Reshaping a minibinder against a bacterial acyltransferase

The binder covered a stretch of short strands and loops near the start of the target chain, a bacterial acyltransferase. This surface offered backbone groups for hydrogen bonding, along with valine, tyrosine and histidine side chains. All structures and binding effects described here were computed, and none was tested experimentally.

Target sequence: MYHNSYVYGDVQVGAHTWIGPFTLLEGSGGLTIGSYCSISAGTQIYTHDSVKWALSGGAAAYAQAPVVIGDCTYIGSQSVIAKGVTIGDHVVVGACSFVNRDLPPYTIAAGTPCRVIGQVQMIDGEIQLIYHKEQP

Starting binder, 87 residues: DNARRQEISFAKGNPPILEIIIEDEKGNESKFKFEIKDEPQVQVFGGFRVEMKKDKDGNLSIKRFDAKTNKAFMSLKLSKEFVEDLQ

Modelled complex:
Amino acid sequence: MYHNSYVYGDVQVGAHTWIGPFTLLEGSGGLTIGSYCSISAGTQIYTHDSVKWALSGGAAAYAQAPVVIGDCTYIGSQSVIAKGVTIGDHVVVGACSFVNRDLPPYTIAAGTPCRVIGQVQMIDGEIQLIYHKEQP
Amino acid sequence: DNARRQEISFAKGNPPILEIIIEDEKGNESKFKFEIKDEPQVQVFGGFRVEMKKDKDGNLSIKRFDAKTNKAFMSLKLSKEFVEDLQ
């Protein structure tokens, strides 16, 4: 079975976590991924950016900030996680999402940029996905 | 950093195989293949030094250095249970 990821910097991955193919784990600012996570194919996680470096013509340094992903969290395919984000436990991130802010535990989030669209609940030992009513 | 791309993959097995492909600034690729075992392992070629070892708790540590300067550029730590799932 073929399974590859690009890995840079400091990266820690917990027990029983699935790291999908074609993923980017960029840990120059420190990346911690918890246990029982699913990091779906094509997801890119950054712990730095070169925005001010580029805008300054190379005079400013790269910015770094750690990313932490908790336990039991699902990151949908082709998602991008920005530096400095903390994603809690039991979070669902929809496919093709840009996560540029922290996500509390037990939330469902999606979009570009990512917004909370629901909650994860345990009811009688069963996982339930409860979506918020969207307003036009 | 003397690498412009670094790719890691695993193959299930007994023992499992870890493969690292590192592309230098000129586009040359170096391929490092490790059988994941308890003994510490080091491979040096293509301008890179790659170390793999288990800590006292059984977690797997993989580190990559510039072979000339000995500066570290990658540290990947995988829980022992992650490694066990590869078998």

Binder strand 1 paired with the backbone of target S5 and V7. Strand 7 and the following loop ran along target G9 to A15, and the binder's helix reached target H16 and T17. Each mutant was made from, and compared with, the best design so far, called the template. Residues below belong to the binder unless labeled as the target's.

The first mutant, L76I, changed a strand 7 leucine that rested against target V7 and V11. Here was the deal with this variant: it was predicted to bind worse. It could not be placed reliably on the target. Isoleucine branches closer to the backbone than leucine, so its shape may have suited these valines less well.

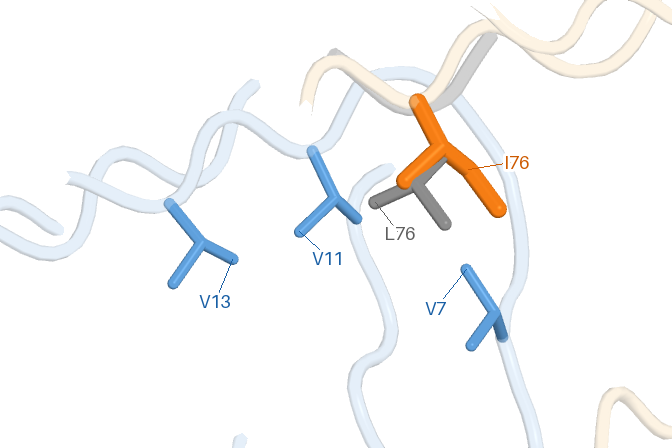
L76I, with the old side chain in gray, the new one in orange, and target V7, V11 and V13 in blue. These views use one predicted model apiece and draw its polar contacts as dashes; only those that persist from model to model count as bonds in the text.

I8V/A11K altered strand 1, where I8 paired with the backbone of target S5 and touched target V7, while A11 grazed target M1. Predicted affinity went up, and this mutant became the template. V8 and K11 made the same contacts as their predecessors. The smaller valine may have fitted more comfortably, but neither swap could be credited alone.

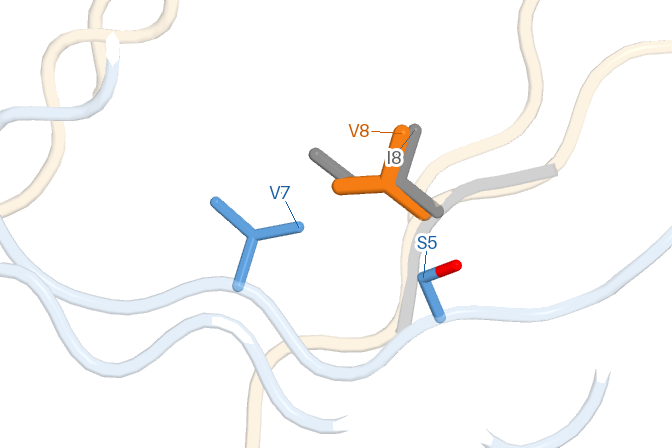
I8V beside target S5 and V7.

L76I/D85Q replaced the leucine lying against target V11 and a helix aspartate hydrogen-bonded to target H16. Where these swaps were made, modeled affinity fell steeply. No dependable bound arrangement emerged. L76I had already been unfavorable alone, so the part played by D85Q remained uncertain.

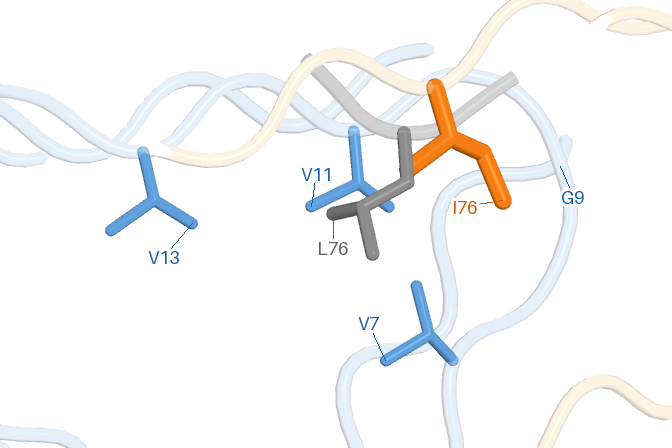
L76I near target V7, G9, V11 and V13.

In E19T/S79A, the original glutamate on strand 2 had no lasting target contact. The loop serine paired backbones with target V13, and both touched and hydrogen-bonded to target G14 and A15. This variant was predicted to bind better and became the template. A79 kept the pairing and packing but dropped the bonds to the backbone of target G14 and A15. Those bonds therefore seemed dispensable, though either swap could have supplied the gain.

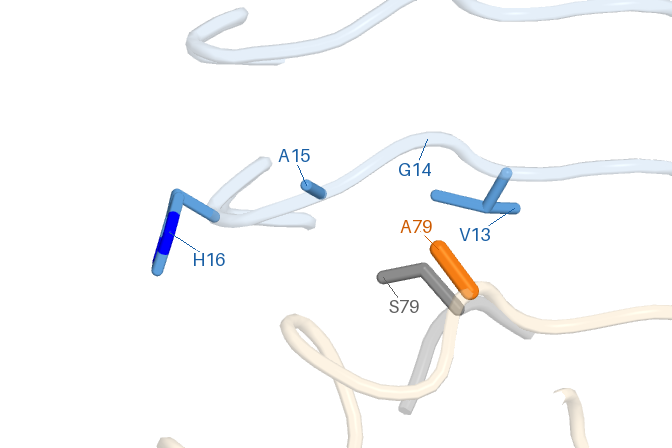
S79A beside target V13, G14, A15 and H16.

K77A/E81R changed a strand 7 lysine whose backbone bonded to target V11 and V13, and a helix glutamate resting on target A15 and H16. Predicted affinity went down sharply, and the binder's placement became uncertain. Alanine may have weakened the strand, or the charge reversal may have disturbed the helix's fit.

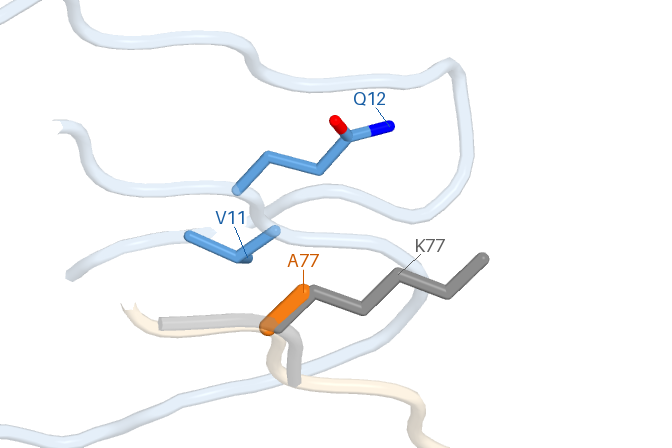
K77A next to target V11 and Q12.

F45G removed an aromatic side chain from strand 4 that made no consistent contact with the target. With this swap, computed affinity climbed, and the mutant was carried forward as the template. Glycine did not engage the target either, so the contacts left the gain unexplained.

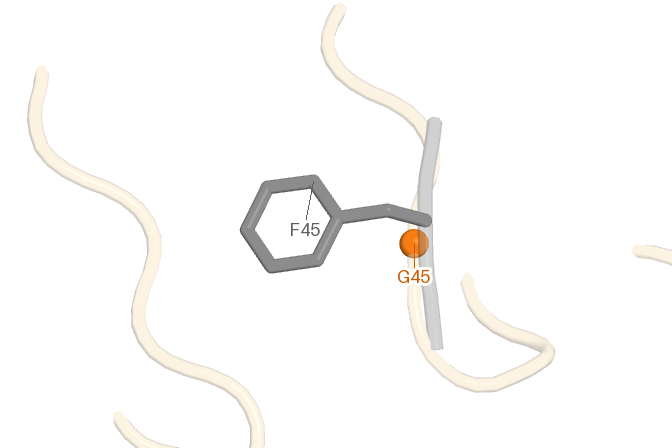
F45G, with no target residue close enough to show.

E39K/A79S changed a loop glutamate with no steady target partner and restored serine where alanine met target V13, G14 and A15. The prediction for this variant was much weaker binding. S79 regained its bonds to the backbone of target G14 and A15, K39 found no partner, and F82 lost contact with target I19. Together with E19T/S79A, this suggested that alanine suited position 79 better, although neither mutant isolated it.

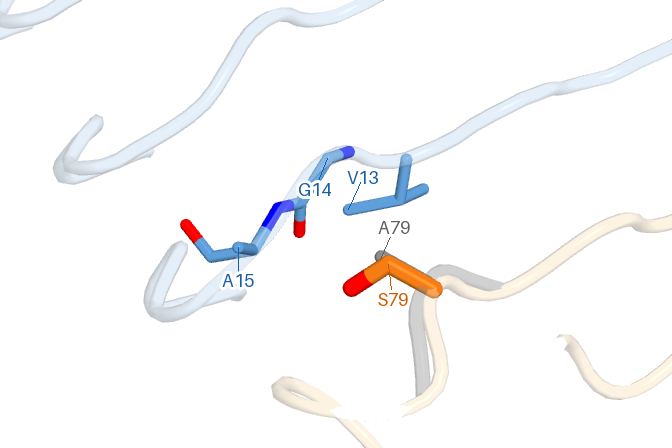
A79S beside target V13, G14 and A15.

S61V replaced a strand 6 serine that had no regular contact with the target. Predicted affinity stayed about the same, and the template was retained. Valine likewise stayed out of the interface, while K11 lost a contact with target Y2 at little apparent cost.

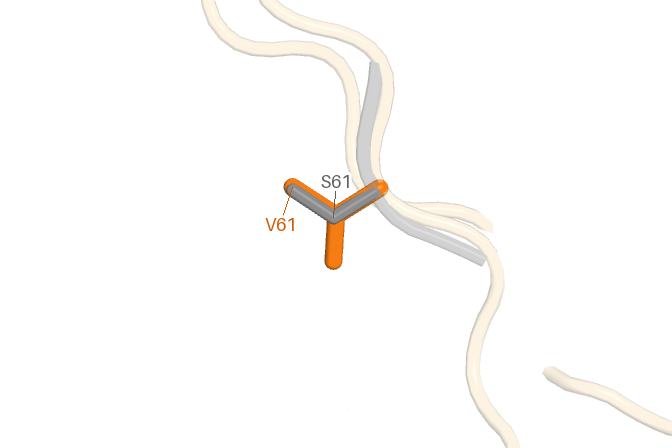
S61V, with no target residue near enough to draw.

F73L/E81D shrank a strand 7 phenylalanine that brushed target G9 and the glutamate lying on target A15 and H16. Where both were swapped, modeled affinity dropped a long way. L73 still skimmed target G9, and D81 kept its packing while adding a hydrogen bond to target H16. R4 gained a backbone bond to target Y8, but D85 stopped packing against target H16. The shorter acid may have unsettled the helix, though F73L could also have contributed.

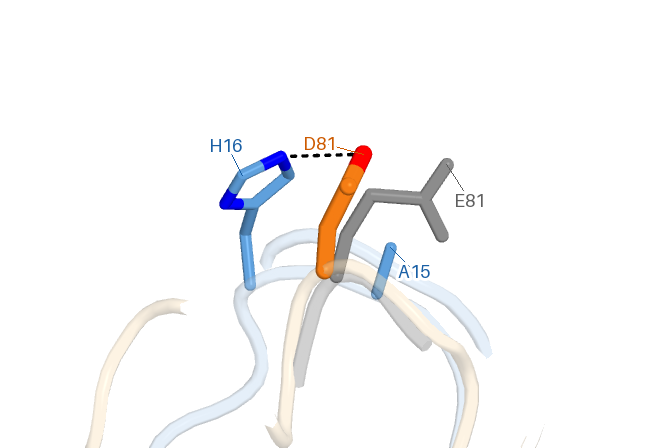
E81D next to target A15 and H16.

E81S/D85E changed two helix acids: E81 leaned on target A15 and H16, and D85 both touched and hydrogen-bonded to that histidine. This variant was expected to bind far worse. Both new residues hydrogen-bonded to target H16, but position 81 left target A15 and position 85 lost its packing. F82 also came away from target V13 and T17, and K11 from target Y2. Hydrogen bonds apparently could not compensate for a loosely seated helix.

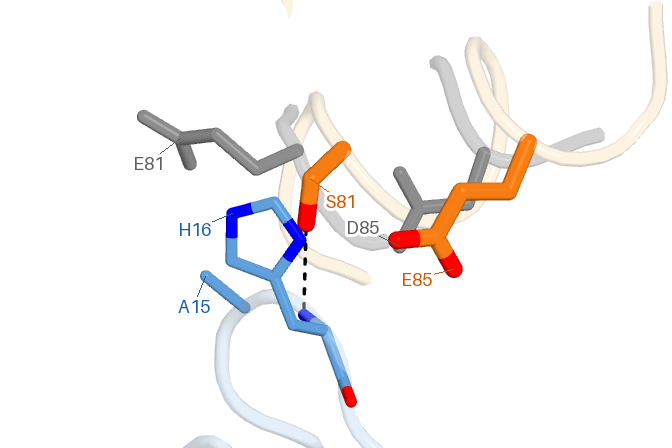
E81S/D85E beside target A15 and H16.

L76S put a small polar residue where leucine had met target V7 and V11. Predicted affinity went down steeply. The model settled on no trustworthy complex, plausibly because serine could not cover these hydrophobic side chains. Alongside L76I, this suggested a need for both nonpolar bulk and a particular shape.

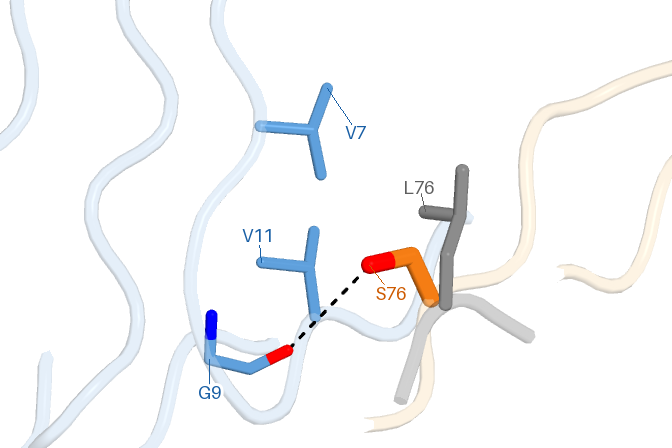
L76S near target V7, G9 and V11.

M74A/D85E trimmed a strand 7 methionine touching target V7 and lengthened the aspartate that engaged target H16. With these swaps, computed affinity fell markedly, and the binding geometry was unresolved. Less cover for target V7 was one possible cause. Another was D85E, which had also appeared in the unfavorable E81S/D85E.

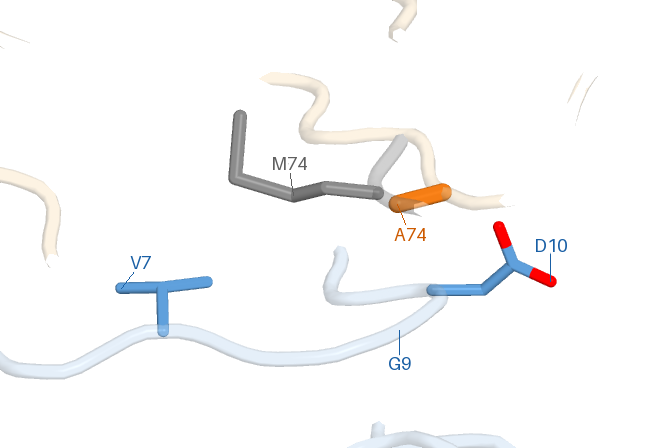
M74A near target V7, G9 and D10.

L76F/A79R enlarged both the leucine against target V7 and V11 and the alanine against target G14 and A15. Here the forecast was far poorer binding. No reliable complex was available to inspect, but either the rigid ring or the long, charged arginine could have crowded the closely paired backbones.

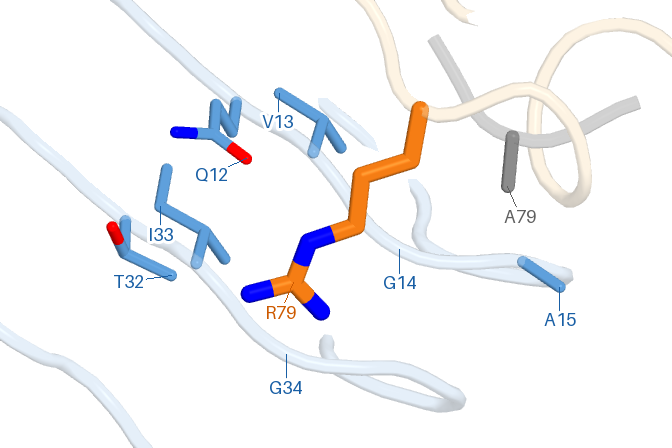
A79R with target Q12 to A15 and T32 to G34.

Q6L/S75F made two polar strand residues hydrophobic. Q6 had bonded to the backbone of target V7 through both its backbone and side chain, while S75 paired with target G9 and V11. Predicted affinity went down greatly, and the binder found no convincing position. Losing the glutamine amide or adding a bulky ring might each have disrupted the pairing.

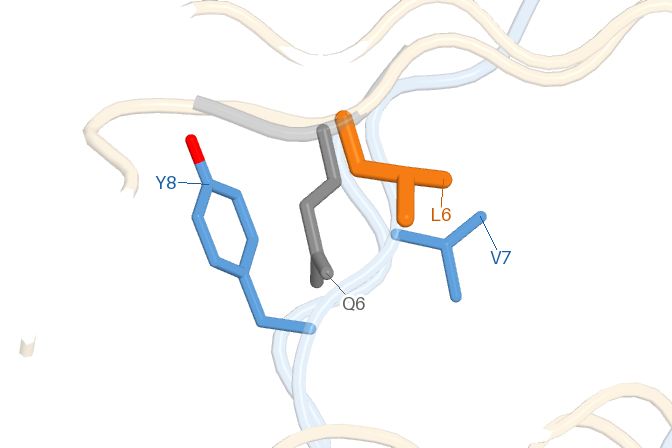
Q6L beside target V7 and Y8.

A72L enlarged a loop alanine just before strand 7 that lacked any sustained target contact. Where this swap was made, modeled affinity climbed, making the mutant the new template. Leucine formed no steady contact either, and K11 lost its contact with target Y2. Nothing in these contacts accounted for the improvement.

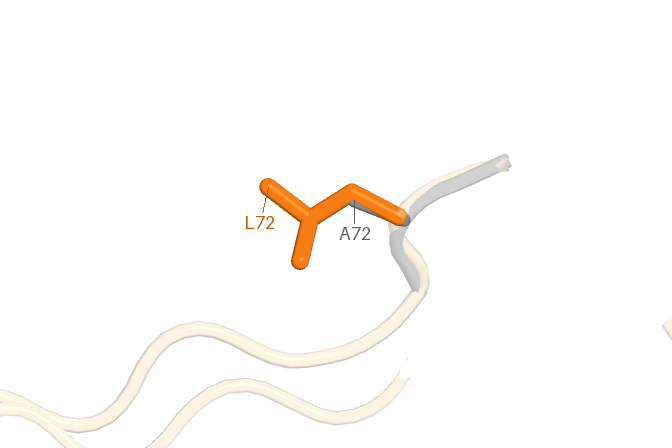
A72L, with no target residue close enough to appear.

Q6M exchanged the glutamine bonded to target V7 for a nonpolar residue of similar length. This variant was predicted to bind much worse. M6 kept the backbone pairing but lost the side-chain hydrogen bond, while S9 parted from target N4 and F82 from target T17. The amide probably helped anchor strand 1, a reading that also fitted Q6L/S75F.

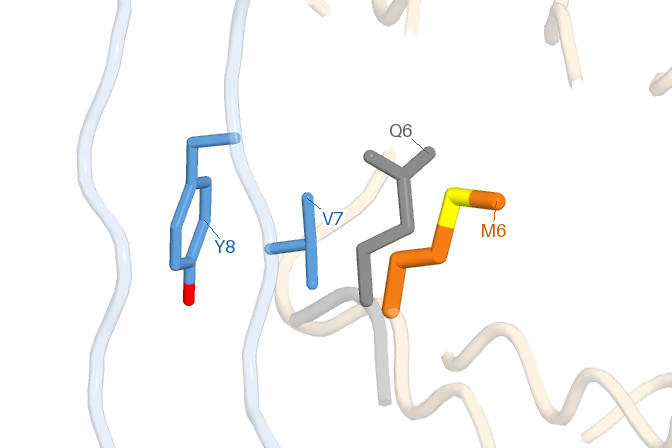
Q6M beside target V7 and Y8.

V8L lengthened the strand 1 valine that paired with target S5 and touched target V7. Predicted affinity went down. Leucine kept those contacts, F10 gained a backbone bond with target H3, and M74 reached target Y8, so lost contacts were not the explanation. Valine's compactness and preference for strands may have mattered, consistent with I8V/A11K.

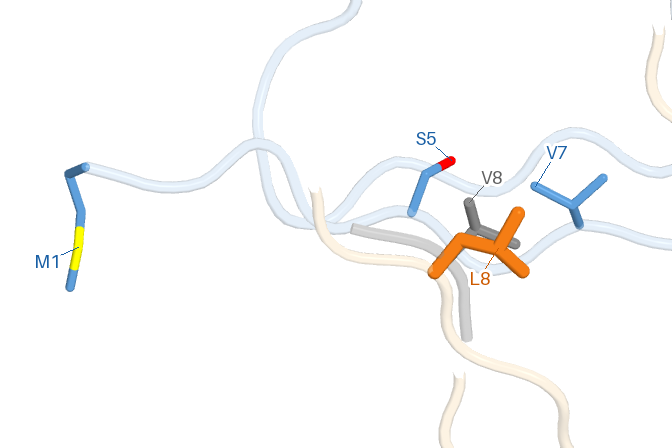
V8L near target M1, S5 and V7.

R5P/L78A replaced a strand 1 arginine lying against target Y6 and a strand 7 leucine against target V13. With both swaps in place, computed affinity plunged, and no credible bound structure remained. Proline tends to disrupt strands and alanine offers little hydrophobic surface, so either could have been responsible.

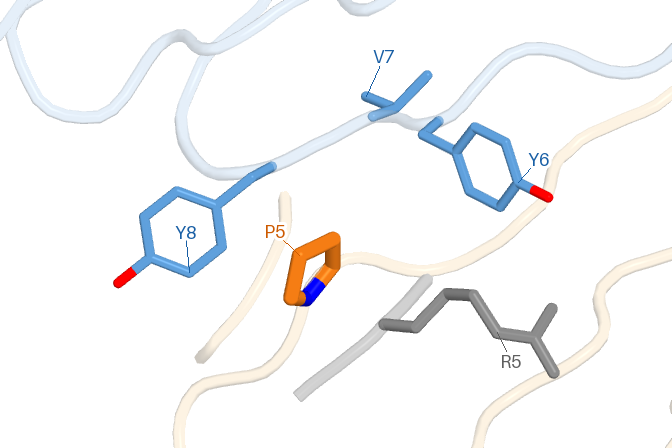
R5P beside target Y6, V7 and Y8.

The best design overall carried I8V/A11K/E19T/F45G/A72L/S79A. It was predicted to bind far better than the starting binder, and its interface was modeled with confidence.

Final sequence: DNARRQEVSFKKGNPPILTIIIEDEKGNESKFKFEIKDEPQVQVGGGFRVEMKKDKDGNLSIKRFDAKTNKLFMSLKLAKEFVEDLQ

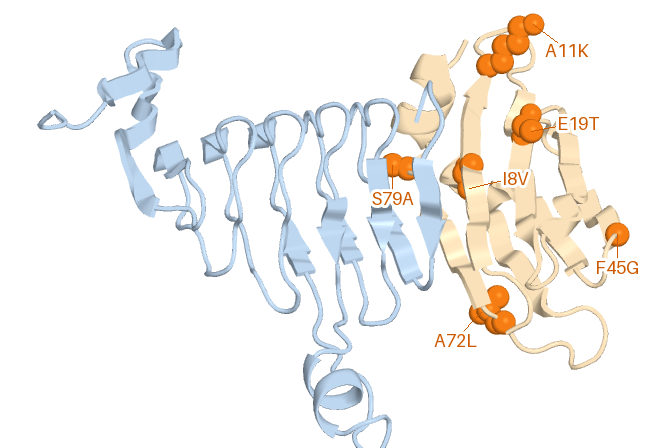
The final complex, with the target in pale blue, the binder in pale orange and side chains that differ from the start as orange spheres.

Against this target, the predictions favored backbone pairing supported by closely fitting side chains. On strand 1, they preferred glutamine at position 6 to bond to the backbone of target V7, and compact valine at 8, with R5 and E7 resting on target Y6. On strand 7, F73, S75 and K77 supplied backbone bonds, while hydrophobic M74, L76 and L78 covered target V7, V11 and V13. The evidence there was clearest for leucine at 76.

Paired swaps suggested, less firmly, a small alanine at 79 and keeping E81 and D85 around target H16, with aromatic F82 against target V13, T17 and I19. G45 and L72 improved predicted binding without steady target contacts. The models argued against removing the amide at 6 or reshaping 76 and, more tentatively, against proline in strand 1, bulk at 75 or 79, and trimming strand 7 to alanine. Extra hydrogen bonds did not bring better predicted binding when helix packing was lost along the way.